User: The target is a bacterial DUF7768 domain-containing protein, and the binder is an antibody Fv.

Target sequence: MSVWHRGGAAGFIPAARKENKLAYICSPYRGNAYKRIRNIAYARHITRVALELGYTPIATHLYLPQILNDDIPAQRRRGLKAGKDILNTCGTIIIGAKYGISEGMASEIEAATGKDTIIII

Starting design: VH: EVQLVQSGAEVKKPGESLKISCKGSGYTFTDYWIGWVRQMPGKGLEWMGIINAEDSDTRYSPSFQGQVTISADKSISTAYLQWSSLKASDTAMYYCARDFSDTPFSPFYIWGQGTMVTVSS VL: DIQMTQSPSTLSASVGDRVTITCRASQSIGNTLAWYQQRPGKAPKLLIYKAMLLLSGVPSRFSGSGSGTEFTLTISSLQPDDFATYYCQHRDNERNQVTFGQGTKVEIK

A model of the two together, with the target as the first chain:
Amino acid sequence: MSVWHRGGAAGFIPAARKENKLAYICSPYRGNAYKRIRNIAYARHITRVALELGYTPIATHLYLPQILNDDIPAQRRRGLKAGKDILNTCGTIIIGAKYGISEGMASEIEAATGKDTIIII
Amino acid sequence: EVQLVQSGAEVKKPGESLKISCKGSGYTFTDYWIGWVRQMPGKGLEWMGIINAEDSDTRYSPSFQGQVTISADKSISTAYLQWSSLKASDTAMYYCARDFSDTPFSPFYIWGQGTMVTVSS
Amino acid sequence: DIQMTQSPSTLSASVGDRVTITCRASQSIGNTLAWYQQRPGKAPKLLIYKAMLLLSGVPSRFSGSGSGTEFTLTISSLQPDDFATYYCQHRDNERNQVTFGQGTKVEIK
Repeated sequence: MSVWHRGGAAGFIPAARKENKLAYICSPYRGNAYKRIRNIAYARHITRVALELGYTPIATHLYLPQILNDDIPAQRRRGLKAGKDILNTCGTIIIGAKYGISEGMASEIEAATGKDTIIII
Repeated sequence: EVQLVQSGAEVKKPGESLKISCKGSGYTFTDYWIGWVRQMPGKGLEWMGIINAEDSDTRYSPSFQGQVTISADKSISTAYLQWSSLKASDTAMYYCARDFSDTPFSPFYIWGQGTMVTVSS
Repeated sequence: DIQMTQSPSTLSASVGDRVTITCRASQSIGNTLAWYQQRPGKAPKLLIYKAMLLLSGVPSRFSGSGSGTEFTLTISSLQPDDFATYYCQHRDNERNQVTFGQGTKVEIK
């Protein structure tokens, strides 16, 4: 049953549903203390833009570094693997390119081959 | 801190063998592919081949297949480029380069300083 | 085999000039194109990945565009450090091939 067919004669719109889409947020994280603050603020901005565009964003670098110490190699490797596992479940990658592409971002972009891609400057 | 350090310049005569090296440091060597690139004097860049540092899976440019041997010793984080019989036309600068990730054929991100090989009678 | 042809082979420019370098592929390569800078006596340096994605630490005056068979590298305001040779590159995983363009030398006028 389509809600749009009955209730809005003047505003009738065919029942088209935009599926909520999981979108992986790819943007920089690492750097000195200043760059980390800047990068977190930027990641939050990209996440907000993704919501405004109708995506369900997942920004692992906004929460995983609170749990894993990125300065410990085994923990960094585990965090990067977890991020790629989540990326694999997403239909879309949203790339925040304002501050350039880091090696970690490039690795994620390679893993996202075939997914829908949105680039934000 | 991520580096590829190549062996020193070589001056050789035609018919001699040569093996030059490329040692990786500051990263997990076996996670990446290593490529070799030739640059003849005054000329452009020519891809020679790549090797997977973990299992030694090796892919050659058709132009270099059978002309050189690419190998790696993961126990010392080192890749090699080898000629059994040098020709004067082998005079060139030789670069090794590491990709972004474990994905083959990603762009070359980290480059060695180059090894000049001079072959003259 | 896919061939990459750059133009021009050499260009002369002054500091502050806008510089555009073109790379043409013999077949469609989508966006799988990278740009490298090589200063005299130095190893190449990756500037741009996937036709338009600028690597971290590369100055924002560099930009890339294009898809399919025609790609451009643009330097919006040439600086002294930008006098170098620029190479485009395609890596074709399906054919196990890597192809560089022949290079474009940017010289001081």

How does this design sit on the target?

Expert: Every structure and outcome here comes from a computer model's assessment of the interface, not from measurement. Numbering runs sequentially along each chain, without an antibody scheme.

Heavy Tyr32, Arg98, Phe100 and Tyr109 gather around target Glu103, on a helix. Further along it, light Tyr49 lies against target Ala106, Ile109 and Glu110. Light CDR-L2 meets target Ile101, in a loop, and Ile119, in a strand. This design is the reference until an edited version ranks higher.

User: What happens with glutamine in place of heavy Tyr109 and methionine in place of light Leu53?

Expert: The calculation strongly disfavors the pair. In the reference, the tyrosine in CDR-H3 rests against target Glu103, and the leucine in CDR-L2 contacts target Ile101 and Ile119. The variant has no reliable placement, so its contacts are unknown. Losing a broad ring could matter, as could trading a branched side chain for a more flexible one.

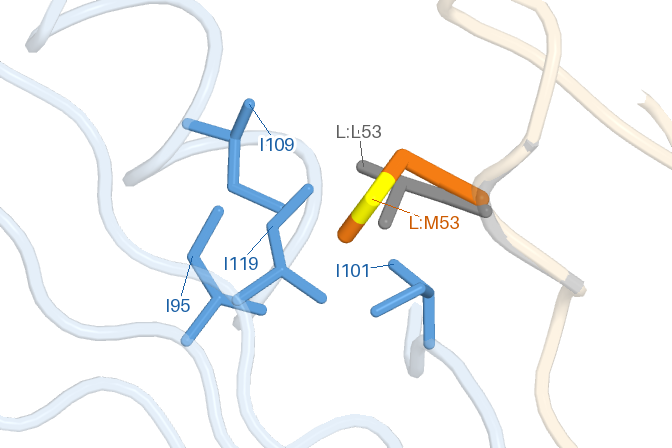
Methionine in place of light Leu53 is overlaid on the reference pose near target Ile101, Ile109 and Ile119, with the old side chain gray, the new one orange and target residues blue. Dashes in these pictures mark polar contacts in a single prediction; only those that persist from model to model count as bonds in the text.

User: And valine in place of both light Leu53 and light Ser56?

Expert: This round ranks far lower. Light Ser56 normally makes a backbone hydrogen bond with target Ile101, but the model cannot place the variant with confidence. Valine may fall short of the isoleucines that leucine reaches, or its branching near the backbone may disturb CDR-L2.

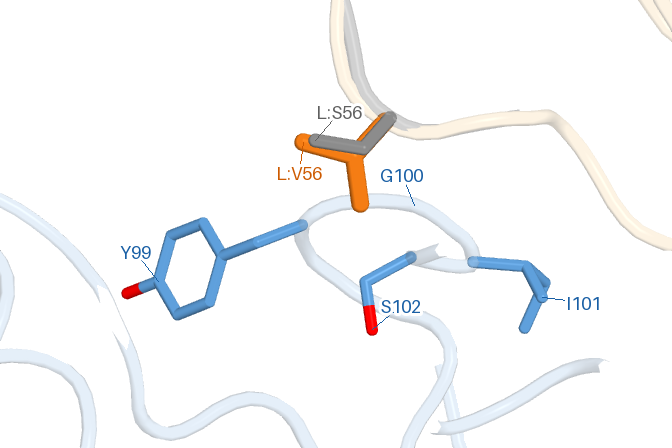
Valine in place of light Ser56 is overlaid on the reference pose beside target Tyr99, Gly100, Ile101 and Ser102.

User: What about tyrosine in place of heavy Phe100 and lysine in place of heavy Pro107?

Expert: These CDR-H3 edits are predicted to impair binding severely. The phenylalanine sits against target Glu103 and Ala106, while the proline just grazes target Glu110. No dependable arrangement emerges afterward. The added hydroxyl may be hard to accommodate, or the loop may need proline's rigidity more than a positive charge near the glutamate.

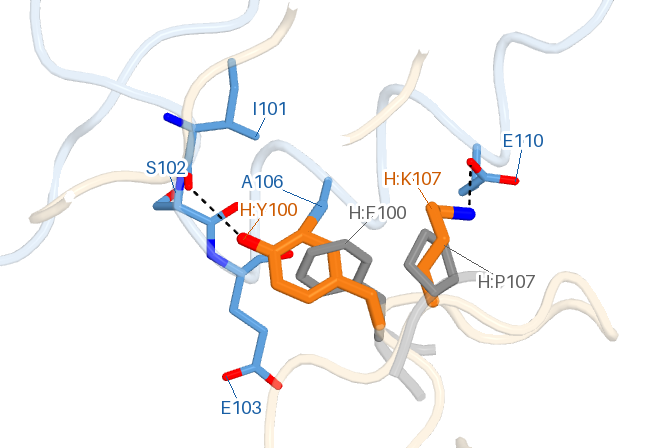
Tyrosine in place of heavy Phe100 and lysine in place of heavy Pro107 appear with target Glu103, Ala106 and Glu110.

User: How does serine in place of light Tyr49 fare with asparagine in place of light Leu53?

Expert: It underperforms in silico by a wide margin. Light Tyr49, a framework residue, covers target Ala106 and Ile109 and hydrogen-bonds to target Glu110. The new pose is uncertain, but two smaller polar residues would plausibly leave the target's hydrophobic patch poorly covered.

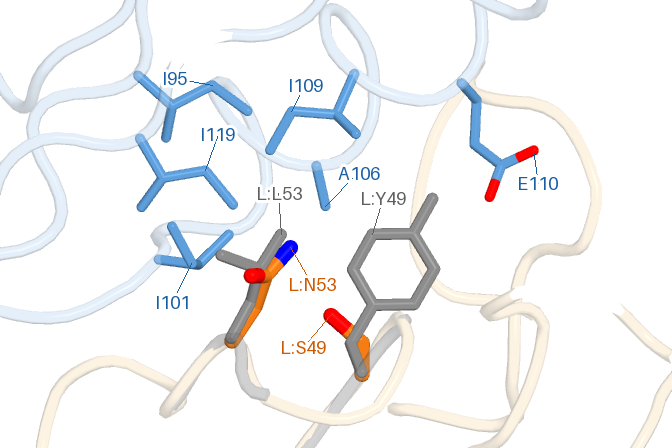
Serine in place of light Tyr49 and asparagine in place of light Leu53 are overlaid on the reference pose near target Ile101, Ala106, Ile109, Glu110 and Ile119.

User: What comes of asparagine in place of heavy Ser106 and lysine in place of light Tyr49?

Expert: The result ranks far below the reference. Both original residues contact target Glu110, the serine from CDR-H3, and neither replacement can be located reliably. Lysine could in principle pair with that glutamate, but it lacks the ring that lies along the helix. The larger asparagine might also crowd the site.

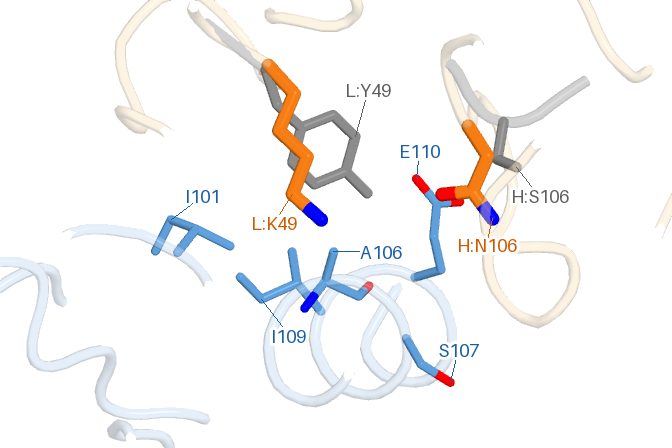
Lysine in place of light Tyr49 and asparagine in place of heavy Ser106 are overlaid on the reference pose by target Ala106, Ser107, Ile109 and Glu110.

User: And proline in place of light Tyr49 with asparagine in place of light Leu54?

Expert: The calculation disfavors this round. Light Leu54 makes a backbone hydrogen bond to target Ile101 in the reference, and the variant's placement is too doubtful to show whether it survives. Proline offers neither tyrosine's aromatic face nor its hydroxyl, and either edit might reshape CDR-L2.

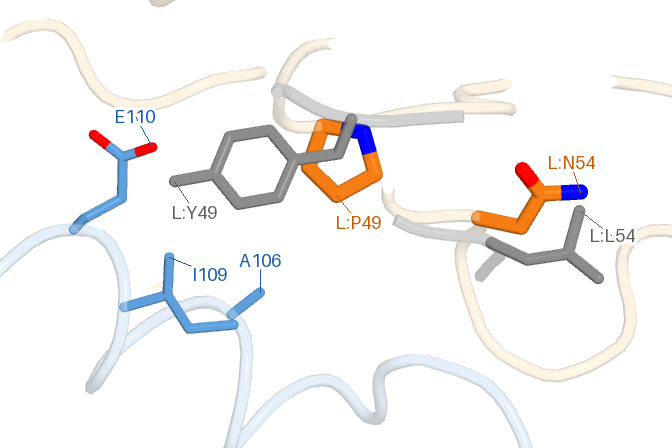
Proline in place of light Tyr49 and asparagine in place of light Leu54 are shown with target Ala106, Ile109 and Glu110.

User: What about isoleucine in place of light Leu53 and tyrosine in place of light Ser56?

Expert: Binding is predicted to be greatly impaired. Both positions originally meet target Ile101, and the edited binder finds no convincing pose. Isoleucine keeps leucine's hydrophobicity but changes its shape, while tyrosine may be too bulky where the two backbones meet.

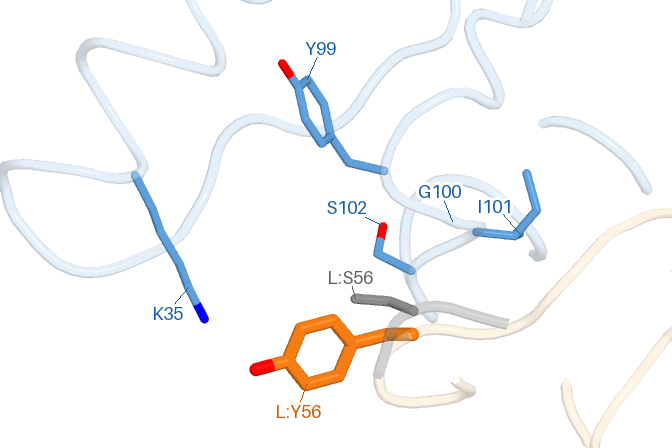
Tyrosine in place of light Ser56 is overlaid on the reference pose near target Lys35, Tyr99, Ile101 and Ser102.

User: How about proline in place of light Leu53 and tyrosine in place of light Leu54?

Expert: This variant ranks much lower. The leucines supply side-chain contact with target Ile101 and Ile119 and a backbone bond to Ile101, respectively. With no trustworthy new pose, one possible explanation is that proline bends the segment carrying that bond, though the tyrosine may contribute too.

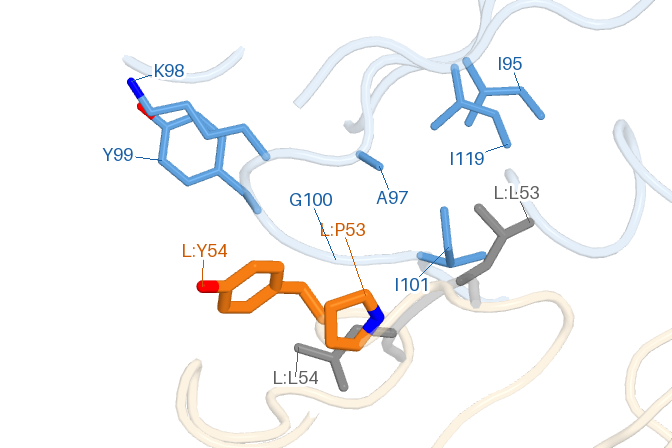
Proline in place of light Leu53 and tyrosine in place of light Leu54 are overlaid on the reference pose near target Tyr99, Ile101 and Ile119.

User: What follows from histidine in place of heavy Arg98 and arginine in place of heavy Thr103?

Expert: The pair is heavily disfavored by the calculation. In CDR-H3, Arg98 forms a salt bridge with target Glu103, and Thr103 only brushes target Glu110. The variant's contacts are unresolved. Histidine is shorter and mostly neutral, so it probably gives up the bridge, and the new arginine may not fit.

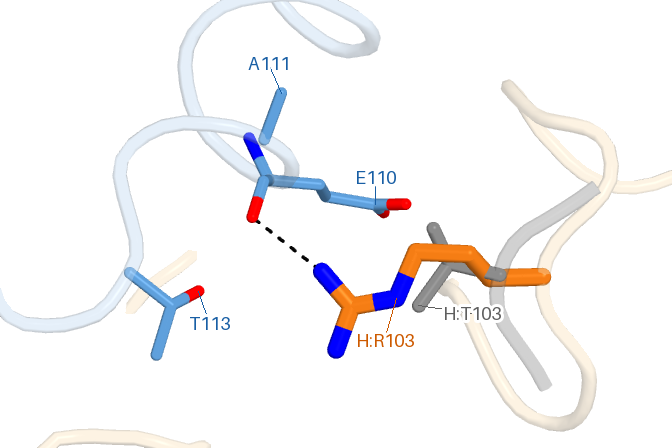
Arginine in place of heavy Thr103 is shown with target Glu110, Ala111 and Thr113.

User: And isoleucine in place of light Leu53 with methionine in place of light Ser56?

Expert: It underperforms the reference in silico. The isoleucine keeps contact with target Ile101 but loses Ile119. The methionine retains the backbone bond and adds contacts with target Pro28 and Ser102. Elsewhere, target Glu110 gains a salt bridge from light Lys50 and contact from heavy Ser101, while light Tyr49 loses target Ile109. The lost hydrophobic contacts may outweigh these gains. Alongside the same isoleucine, methionine does less harm than tyrosine, perhaps because it is more flexible.

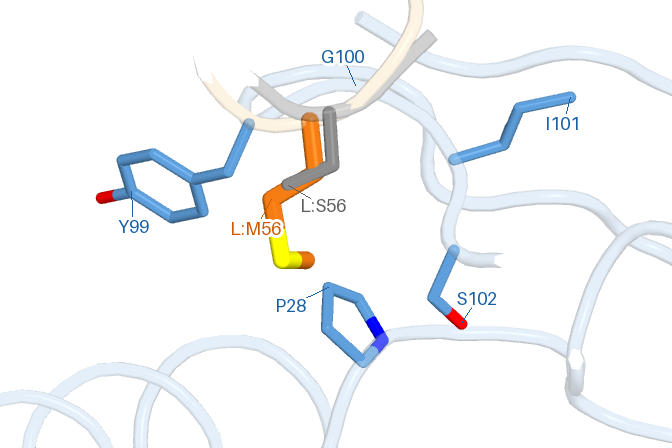
Methionine in place of light Ser56 appears with target Pro28, Ile101 and Ser102.

User: What about histidine in place of heavy Tyr32 and serine in place of heavy Thr103?

Expert: This pair is predicted to improve binding, and the variant becomes the reference. The CDR-H1 tyrosine hydrogen-bonds to target Glu103, whereas histidine hardly reaches it. The serine settles against target Glu110, which threonine only skims. Dropping a methyl group may allow a closer approach, but neither edit can be credited alone.

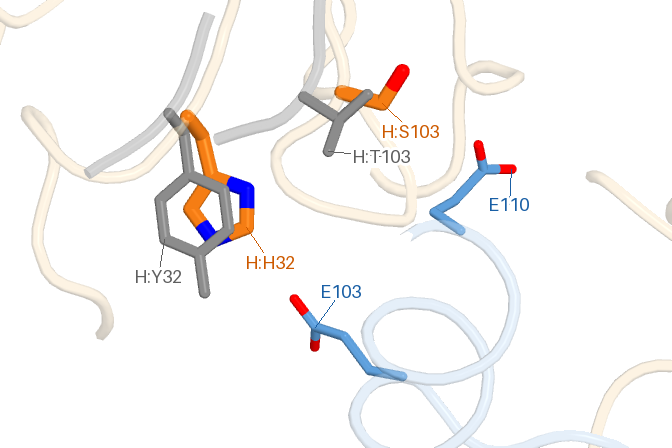
Histidine in place of heavy Tyr32 and serine in place of heavy Thr103 are shown with target Glu103 and Glu110.

User: From there, what happens with glycine in place of heavy Ser101 and alanine in place of light Leu55?

Expert: The design ranks far lower. In the current reference, heavy Ser101 lies against target Ala106, Ser107 and Glu110, while light Leu55, in CDR-L2, has only glancing contact with target Gly100 and Ile101. The variant cannot be positioned with any certainty. Glycine removes the side chain and may loosen CDR-H3.

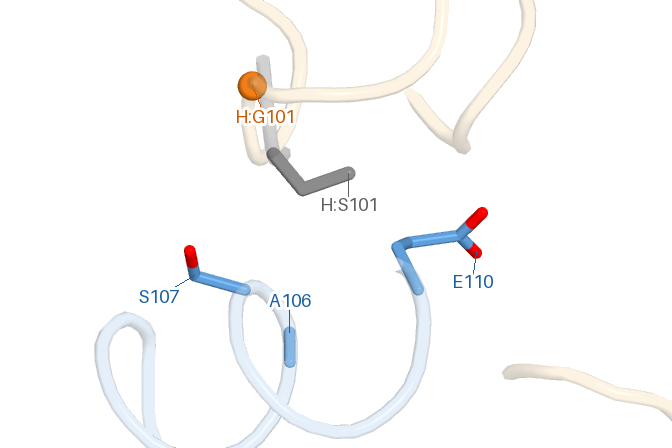
Glycine in place of heavy Ser101 is shown with target Ala106, Ser107 and Glu110.

User: And proline in place of heavy Asp99, again with alanine in place of light Leu55?

Expert: The calculation favors this round, so both edits join the reference. The aspartate has no consistent target contact, and the proline lightly touches target Glu103. The alanine keeps leucine's marginal contacts. These contacts do not explain the gain, though proline might steady CDR-H3 or help by removing negative charge near an acidic helix. Alanine's acceptability here points toward glycine as the previous round's problem.

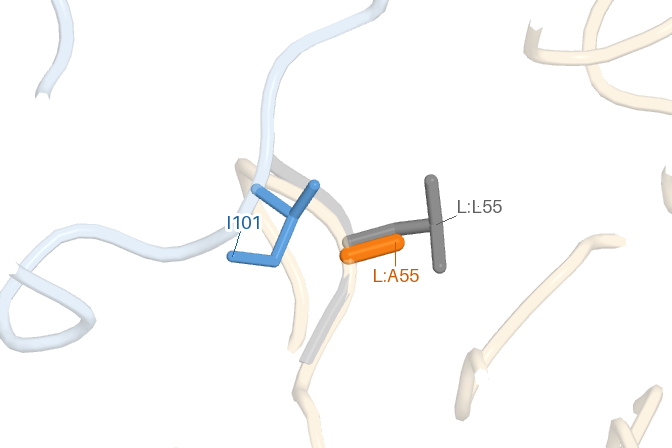
Alanine in place of light Leu55 appears beside target Ile101.

User: What about lysine in place of light Glu94 and threonine in place of light Val98?

Expert: The ranking is essentially unchanged, and the reference stays. Neither CDR-L3 position holds a lasting target contact before or after, which may be why reversing a charge and adding a hydroxyl matter so little.

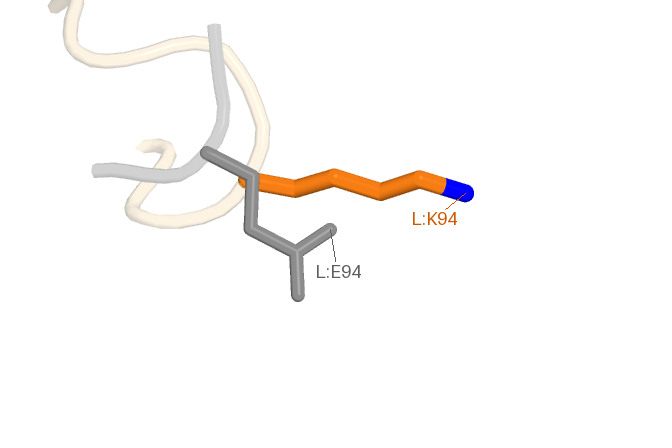
Lysine in place of light Glu94 is shown with no target residue near enough to draw.

User: Which design ranks highest overall?

Expert: The best design is: VH: EVQLVQSGAEVKKPGESLKISCKGSGYTFTDHWIGWVRQMPGKGLEWMGIINAEDSDTRYSPSFQGQVTISADKSISTAYLQWSSLKASDTAMYYCARPFSDSPFSPFYIWGQGTMVTVSS VL: DIQMTQSPSTLSASVGDRVTITCRASQSIGNTLAWYQQRPGKAPKLLIYKAMLLASGVPSRFSGSGSGTEFTLTISSLQPDDFATYYCQHRDNERNQVTFGQGTKVEIK

It carries histidine in place of heavy Tyr32, proline in place of heavy Asp99, serine in place of heavy Thr103 and alanine in place of light Leu55. It far outperforms the start in silico. Its confidently modelled interface includes additional salt bridges from unedited residues: heavy Asp31 to target Arg77, heavy Asp102 to target Lys84, and light Arg91 to target Glu110.

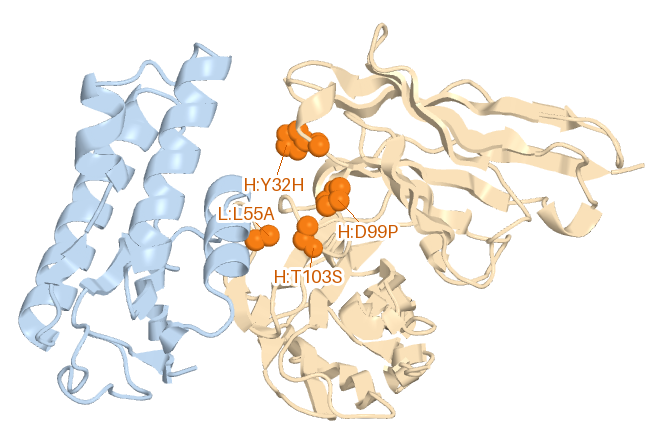
The whole final complex shows the target in pale blue and the binder in pale orange, with side chains that differ from the start as orange spheres.

User: So what does this target want from a binder?

Expert: The predictions favor positive charges and aromatic rings along its acidic helix: heavy Arg98, Phe100 and Tyr109 around target Glu103, and light Tyr49 and Arg91 at target Glu110, with small serines at heavy 101 and 103. For target Ile101 and Ile119, they favor hydrophobic cover from light Met52 and Leu53, with light Leu54 and Ser56 bonding to the backbone of target Ile101.

Because the edits come in pairs, preferences at single positions remain inferences. Still, the predictions argue against replacing light Tyr49 or Leu53, even with a similar residue at the latter, and against adding bulk at light Ser56, removing heavy Arg98's charge or putting glycine at heavy 101. They favor keeping that core and adjusting the residues around it.